# Designing a minibinder against a Clostridium perfringens DUF4318 protein

A tyrosine, the last of three in a row along a strand, is the landmark of this site on the DUF4318 domain-containing protein from Clostridium perfringens. The site also takes in the target's largely hydrophobic N-terminal helix. All structures and binding effects here are computed predictions and may be mistaken.

Target: MSLSKVAKELNGVTSFKNRTLAIDLKSKPKTKEEFFQILERHCSTSNISLEYIEKDLPAIVKMNGVLNKAEISYYYDLTGVLVYAIKITEL

Starting binder, 89 residues in four helices: SLEAELERLGDAIAADIRAIQGLRERLEATGDPGERARIRAQLRVHYRRLVTNLEELVARFPELRDTVRNIPQQLFTGEGAEIMREILQ

Computed backbone of the complex, before any changes:
């Protein structure tokens, strides 16, 4: 069935050299503390261990033992709405 | 057939994504204003087509929504966000 084939093709072209994850936000964090609280909540609810290496903005963290950079970002969705996100990039 | 249309749409989306990735890489590597303008013009064509095709894909094949949901997060940011603003006017 072509659905599985097309899904595999699309997953292939959206794979990046470094793994990148985005946590969508309702609004831009106003403070570093708000940023940390959001990141900590996400990891807690997803059963991801979180260790700060550099607790700053951007943050350098270990997530389940893997080094990542976490930073504030934004993108436009398909309908044209601007969405703020925490962008997490594996180092 | 529906199957052929799905494959055509998937192929077109993949092709535009590959083109966008290559052009964004070139854009980052050059400082020449003329070349940057030409690359951004090419990017606008690919982004416009990509958005149109993604909207059609999700509308006709909603089971692929999760498969493509990270594309905006990956491509419609940075320089791509500026291009999206121009397209969405």
């Amino acid at each position: 069935m072509s659905l599985s084939k097309v899904a595999k093709e699309l997953n292939g072209v959206t794979s990046f050299k470094n793994r990148t994850l985005a946590i969508d936000l309702k609004s831009k964090p106003k403070t570093k503390e708000e940023f940390f609280q959001i990141l900590e909540r996400h990891c807690s609810t997803s059963n991801i261990s979180l260790e700060y290496i550099e607790k700053d903005l951007p943050a350098i963290v270990k997530m389940n033992g893997v080094l990542n950079k976490a930073e504030i970002s934004y993108y436009y969705d398909l309908t044209g709405v601007l969405v703020y996100a925490i962008k997490i990039t594996e180092l | 057939s529906l199957e052929a249309e799905l494959e055509r749409l998937g192929d077109a989306i993949a092709a535009d994504i590959r083109a966008i990735q290559g052009l964004r890489e070139r854009l980052e590597a050059t400082g020449d204003p003329g070349e940057r303008a030409r690359i951004r013009a090419q990017l606008r064509v690919h982004y416009r087509r990509l958005v149109t095709n993604l909207e059609e894909l999700v509308a006709r094949f909603p089971e692929l929504r999760d498969t493509v949901r990270n594309i905006p997060q990956q491509l419609f940011t940075g320089e791509g966000a500026e291009i999206m603003r121009e397209i969405l006017q």

Each variant is compared with the parent sequence, the best design up to that point. Mutations are always in the binder.

## Variant 1: tyrosine in place of Leu6, glutamine in place of Glu63, methionine in place of Gln74

Leu6, in helix 1, touches target Ser2, Leu3 and Val6, and loop residue Glu63 also meets Leu3. Gln74, in helix 3, contacts target Phe16 and hydrogen-bonds to the Thr20 backbone.

The result is a large predicted loss, with no reliable placement of the binder. Tyrosine may be too bulky, and methionine cannot replace the amide's hydrogen bond, but the effects are inseparable.

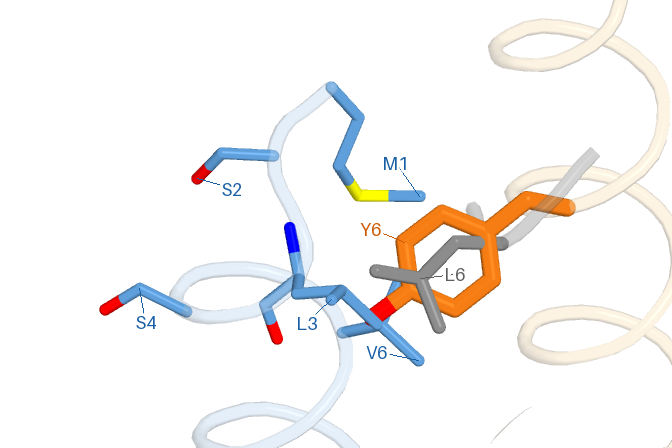
Tyrosine in place of Leu6 near target Ser2, Leu3 and Val6, with the old side chain gray, the new one orange and target residues blue. In every panel, a dashed line is a polar contact in that particular model; the description keeps to bonds found in a majority of the models.

## Variant 2: aspartate in place of Glu3, alanine in place of Ile71

Glu3, in helix 1, rests against target Ser2, and Ile71, in helix 3, against target Thr14.

A large predicted loss follows, and the binding arrangement becomes uncertain. Removing isoleucine's hydrophobic bulk seems the likelier cause, though neither mutation is tested alone.

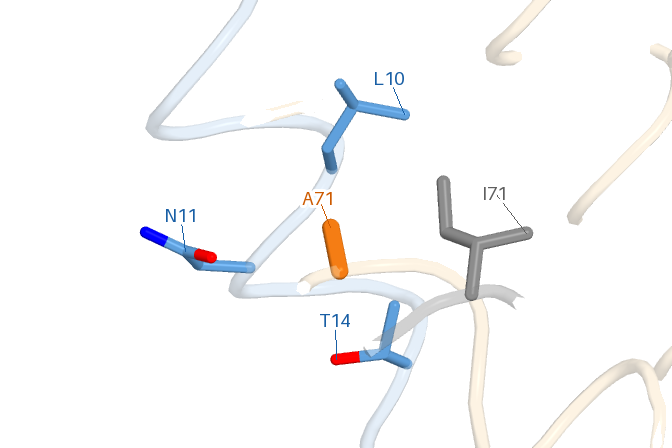
Alanine in place of Ile71, near target Leu10, Asn11 and Thr14.

## Variant 3: threonine in place of Ile13, aspartate in place of Glu55, alanine in place of Phe76

Ile13, in helix 1, meets target Leu10, while Glu55, in helix 2, grazes target Leu78. Phe76, in helix 3, lies against target Tyr76 and Leu78 and bonds backbone to backbone with that tyrosine.

This variant suffers a large predicted loss and cannot be placed with confidence. Stripping nonpolar surface from both parts of the site probably contributes.

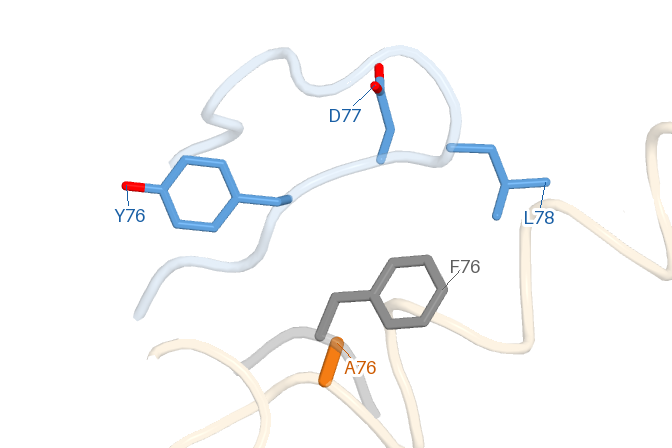
Alanine in place of Phe76, beside target Tyr76, Asp77 and Leu78.

## Variant 4: methionine in place of Phe76, leucine in place of Ala81

Phe76 covers target Tyr76 and Leu78, and Ala81, in helix 4, sits against target Tyr74 and Tyr76.

The predicted loss is large. Met76 keeps the backbone hydrogen bond but loses the ring's packing, while Leu81 adds contact with target Tyr75. The backbone bond alone seems insufficient, although leucine may also crowd the strand.

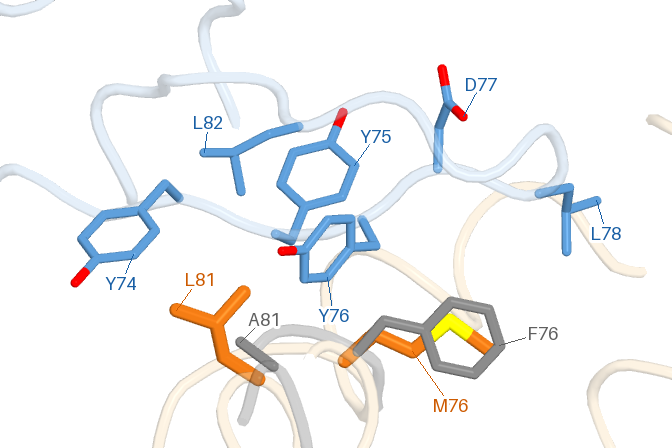
Methionine in place of Phe76 and leucine in place of Ala81, along target Tyr74 to Leu78.

## Variant 5: phenylalanine in place of Glu55, glycine in place of Ala81, isoleucine in place of Leu88

Glu55 skims target Leu78. In helix 4, Ala81 touches target Tyr74 and Tyr76, and Leu88 touches target Tyr76 and Gly80.

Together they give a predicted loss. Phe55 gains a firmer hold on target Leu78, but Gly81 hardly reaches target Tyr76 and Ile88 retains only Gly80. Thinner packing around the tyrosine, or glycine loosening the helix, could be responsible.

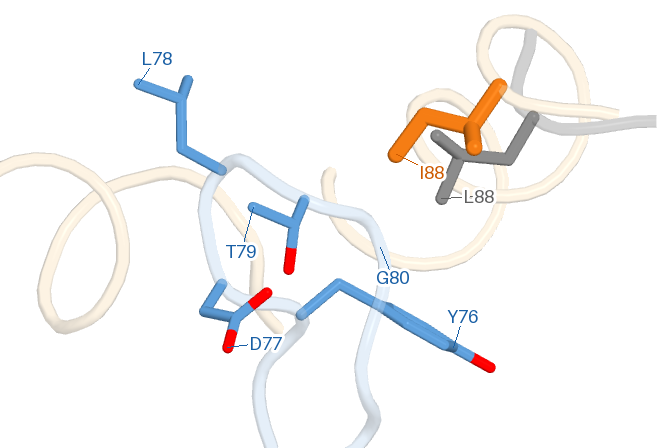
Isoleucine in place of Leu88, near target Tyr76, Thr79 and Gly80.

## Variant 6: methionine in place of Ala14, alanine in place of Pro72

Ala14, in helix 1, faces target Glu9 and Val13. Pro72, in helix 3, contacts target Tyr75, Asp77 and Leu78.

The pair brings a predicted gain and enters the parent sequence. Met14 additionally reaches target Leu10, while Ala72 keeps only Tyr75. Elsewhere, binder Ile17 meets target Thr14 and binder Asn70 bonds to target Asn11, as contacts with target Ser2 fade. Methionine may fill spare room, or removing proline may relax helix 3.

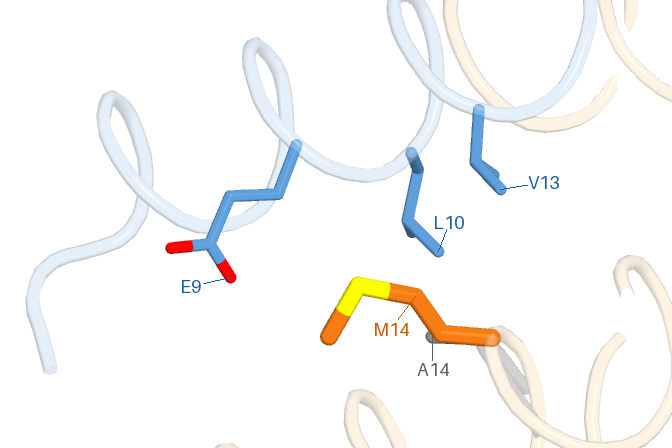
Methionine in place of Ala14, beside target Glu9, Leu10 and Val13.

## Variant 7: histidine in place of Gly10, phenylalanine in place of Leu88

Gly10, in helix 1, scarcely contacts target Val6 and Leu10. Leu88 now rests only on target Gly80.

This is a predicted gain, and both mutations carry forward. His10 nestles against target Met1, Val6 and Leu10 and hydrogen-bonds to Glu9, while Phe88 spans target Thr79 and Gly80. Both rings plausibly fill vacant space, with histidine suiting a greasy patch that has an acidic edge.

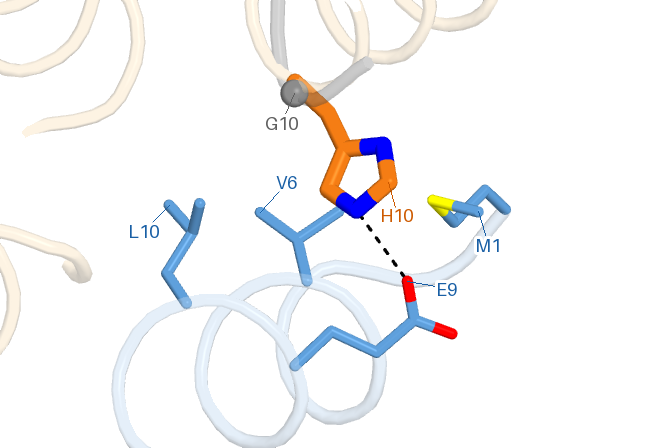
Histidine in place of Gly10, among target Met1, Val6, Glu9 and Leu10.

## Variant 8: leucine in place of Glu55, lysine in place of Gln73

Glu55 now leans on target Leu78. Gln73, in helix 3, touches target Ala22 and Tyr75 and hydrogen-bonds to Asp24.

The outcome is a predicted loss. Leu55 keeps its contact, and Lys73 forms a salt bridge with target Asp24 and a bond to the Ala22 backbone. However, binder Arg69 loses its own bridge to Asp24, and binder Asn70 its bond to target Asn11. Lysine may merely displace an existing partner.

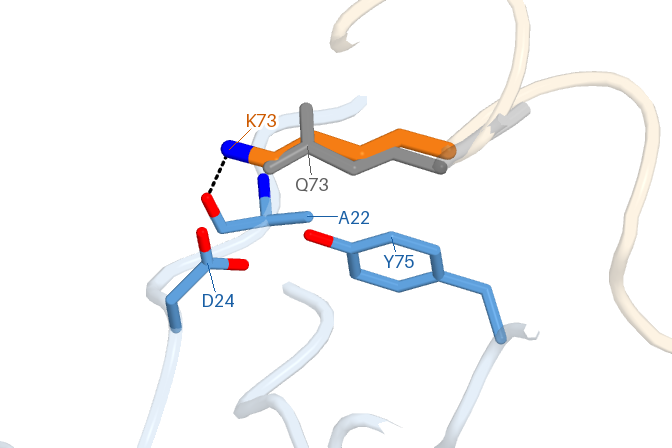
Lysine in place of Gln73, beside target Ala22, Asp24 and Tyr75.

## Variant 9: arginine in place of Glu3, asparagine in place of Gln21, alanine in place of Glu25

All three lie in helix 1. Glu3 has no steady partner, Gln21 bonds to the target's Val13 backbone and touches Phe16, and Glu25 brushes target Phe16 and Lys17.

A predicted gain makes this the parent sequence. Asn21 preserves glutamine's contacts, Arg3 grazes target Met1, and Ala25 grazes target Phe16. Binder Glu7 acquires a hydrogen bond to the target's Met1 backbone, while binder Asn70 loses one to target Thr14. These small shifts do not clearly explain the gain.

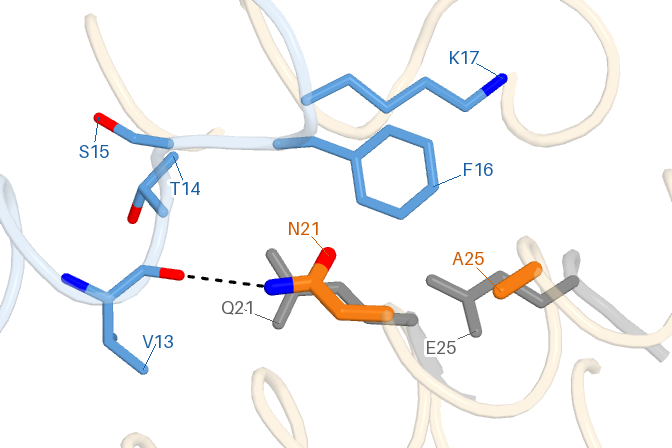
Asparagine in place of Gln21 and alanine in place of Glu25, near target Val13, Phe16 and Lys17.

## Variant 10: arginine in place of Glu7, leucine in place of Arg69

Glu7, in helix 1, touches target Met1 and bonds to its backbone. Arg69, in helix 3, only brushes target Asp24 and Tyr75.

The binder shifts position, with a large predicted loss. Arg7 finds no steady partner, Leu69 grazes target Val6, and binder Arg85 stops lying against target Tyr76. Charge changes may alter how the binder settles.

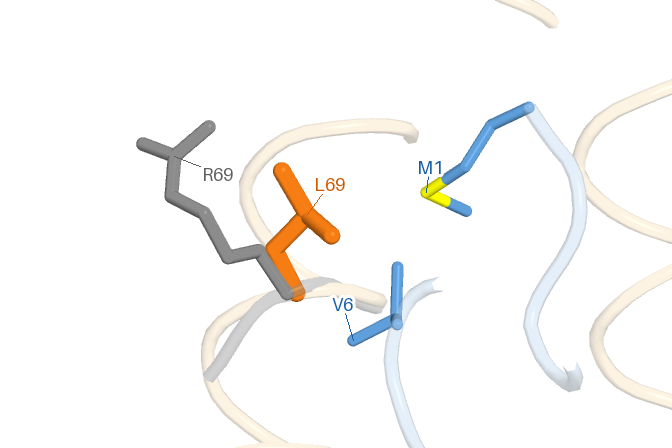
Leucine in place of Arg69, with the old binder overlaid on the new pose, near target Met1 and Val6.

## Variant 11: valine in place of Glu7, glutamate in place of Ala25

Glu7 holds target Met1, and Ala25 lightly contacts target Phe16.

Predicted binding is essentially unchanged, so the parent sequence stays. Val7 loses the hydrogen bond and hardly meets Met1, while Glu25 still skims Phe16. Unless the effects cancel, neither that bond nor the alanine matters much.

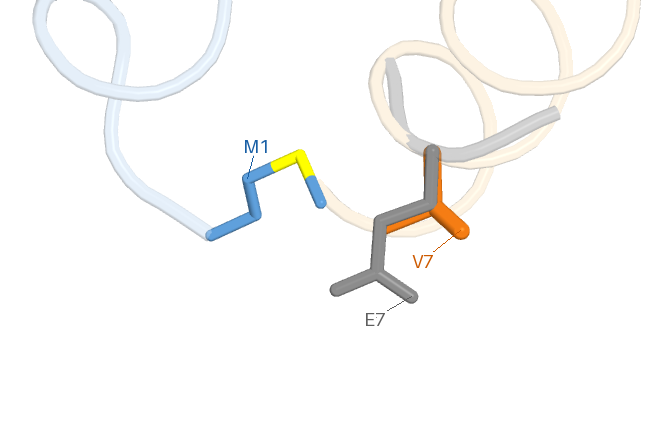
Valine in place of Glu7, near target Met1.

## Variant 12: valine in place of Thr67, serine in place of Thr77

Thr67, in helix 3, contacts target Ala7 and Leu10. Loop residue Thr77 bonds to the target's Tyr74 backbone and touches Tyr75.

Here there is a predicted loss. Val67 adds contact with target Asn11, but Ser77 loses the backbone bond. Threonine's methyl group may help aim its hydroxyl, although the hydroxyl removed from position 67 could also matter.

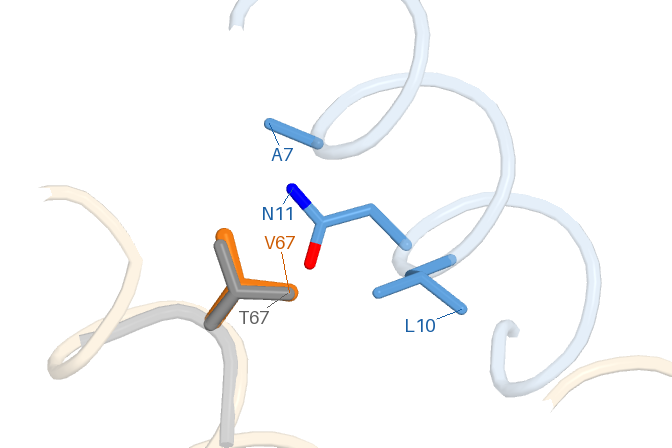
Valine in place of Thr67, beside target Ala7, Leu10 and Asn11.

## Variant 13: methionine in place of Glu7, threonine in place of Glu55, arginine in place of Gln73

Glu7 contacts target Met1, Glu55 contacts target Leu78, and Gln73 bonds to target Asp24.

The combination yields a predicted loss. Met7 and Thr55 only graze their partners, while Arg73 forms a salt bridge with Asp24. As with lysine, that charge pair brings no net benefit, though both trials also replace Glu55.

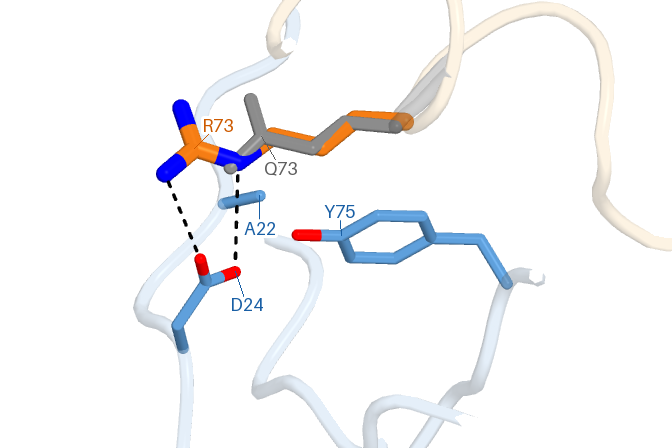
Arginine in place of Gln73, beside target Ala22, Asp24 and Tyr75.

## Variant 14: arginine in place of Glu55, serine in place of Thr77, asparagine in place of Phe88

Glu55 touches target Leu78, Thr77 bonds to the target's Tyr74 backbone, and Phe88 covers target Thr79 and Gly80.

A predicted loss results. Arg55 maintains contact, but Ser77 again lacks the backbone bond, Asn88 scarcely reaches Gly80, and binder Arg85 loses a hydrogen bond to target Tyr76. The grip on this strand probably loosens.

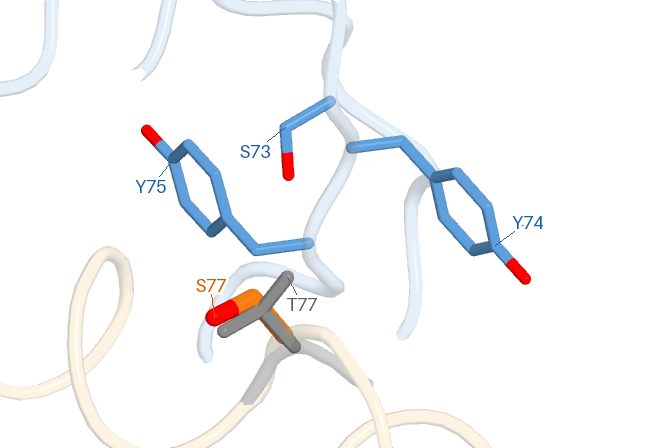
Serine in place of Thr77, beside target Ser73, Tyr74 and Tyr75.

## Variant 15: alanine in place of Phe61, tyrosine in place of Arg69

Loop residue Phe61 lies against target Leu3, while Arg69 sits at the fringe of target Asp24 and Tyr75.

The mutations cause a large predicted loss. Ala61 hardly reaches Leu3, Tyr69 has no steady partner, and binder Leu6 loses target Val6. Lost hydrophobic packing is plausible, but both variants replacing Arg69 fare poorly, so it may matter more than its contacts suggest.

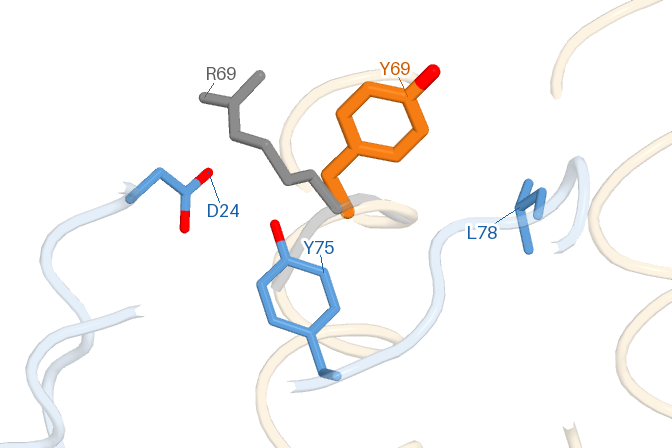
Tyrosine in place of Arg69, near target Asp24, Tyr75 and Leu78.

## Variant 16: methionine in place of Glu7, lysine in place of Met14

Glu7 bonds to target Met1, and Met14 spans target Glu9, Leu10 and Val13.

Neither a predicted gain nor a loss emerges, and the parent sequence stands. Met7 touches Met1 without the bond. Lys14 keeps Val13 and trades Leu10 for a salt bridge with Glu9, perhaps an even exchange.

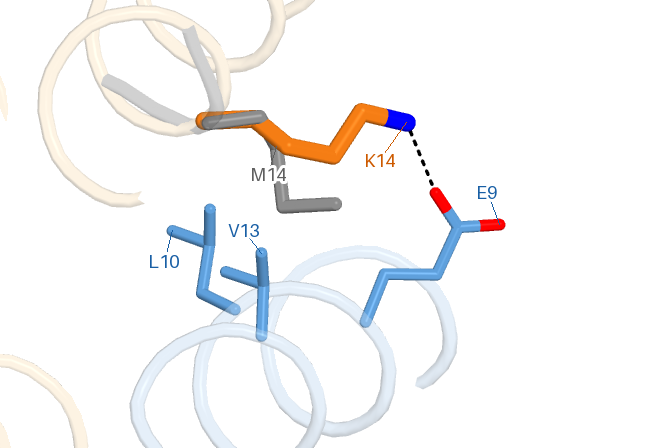
Lysine in place of Met14, beside target Glu9, Leu10 and Val13.

## Variant 17: histidine in place of Arg18, leucine in place of Phe61

Arg18, in helix 1, touches target Val13, and Phe61 touches target Leu3.

This pair shows a predicted loss. Both new residues keep those contacts, but binder Leu6 loses target Leu3 and Val6, and binder Glu7 its bond to target Met1. As with alanine at position 61, losing the ring may unsettle the neighboring packing.

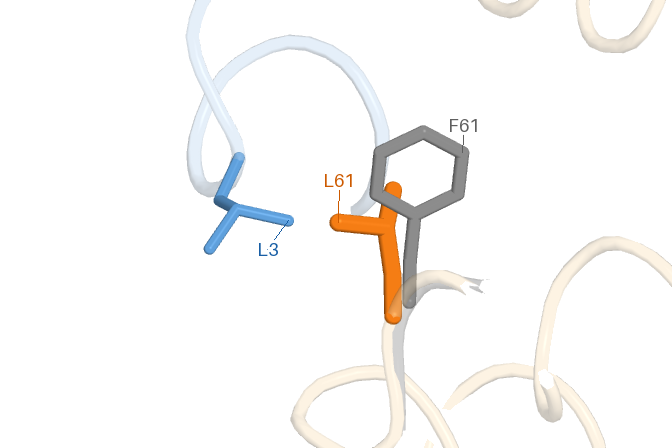
Leucine in place of Phe61, beside target Leu3.

## What this target wants from a binder

Variant 9 is the best design, with a confidently modelled interface and a large predicted gain over the start. It carries Arg3, His10, Met14, Asn21, Ala25, Ala72 and Phe88.

Final sequence: SLRAELERLHDAIMADIRAINGLRARLEATGDPGERARIRAQLRVHYRRLVTNLEELVARFPELRDTVRNIAQQLFTGEGAEIMREIFQ

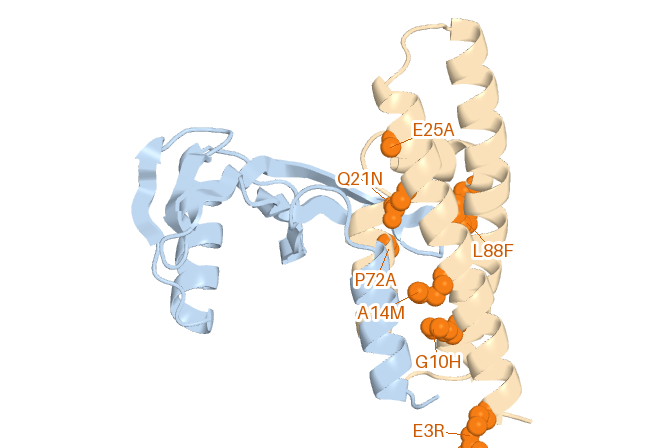
The final complex, with the target pale blue, the binder pale orange and side chains that differ from the start as orange spheres.

The predictions favor hydrophobic cover along the target's helix, from binder Leu6, Ile13, Phe61 and Ile71. His10 supplies both packing and a bond to target Glu9, and position 14 accepts a long side chain, methionine or lysine. Around the target's tyrosine strand, they favor aromatic rings at binder positions 76 and 88, alanine at 81, and threonine at 77 for its backbone bond. Near target Asp24, they favor keeping binder Gln73 and Arg69. Binder positions 7 and 25 appear more tolerant.

Because the mutations come in groups, these individual preferences are inferences. The predictions argue against shrinking the hydrophobic contacts, replacing Glu55 or Arg69, and assuming that a new salt bridge will improve the design.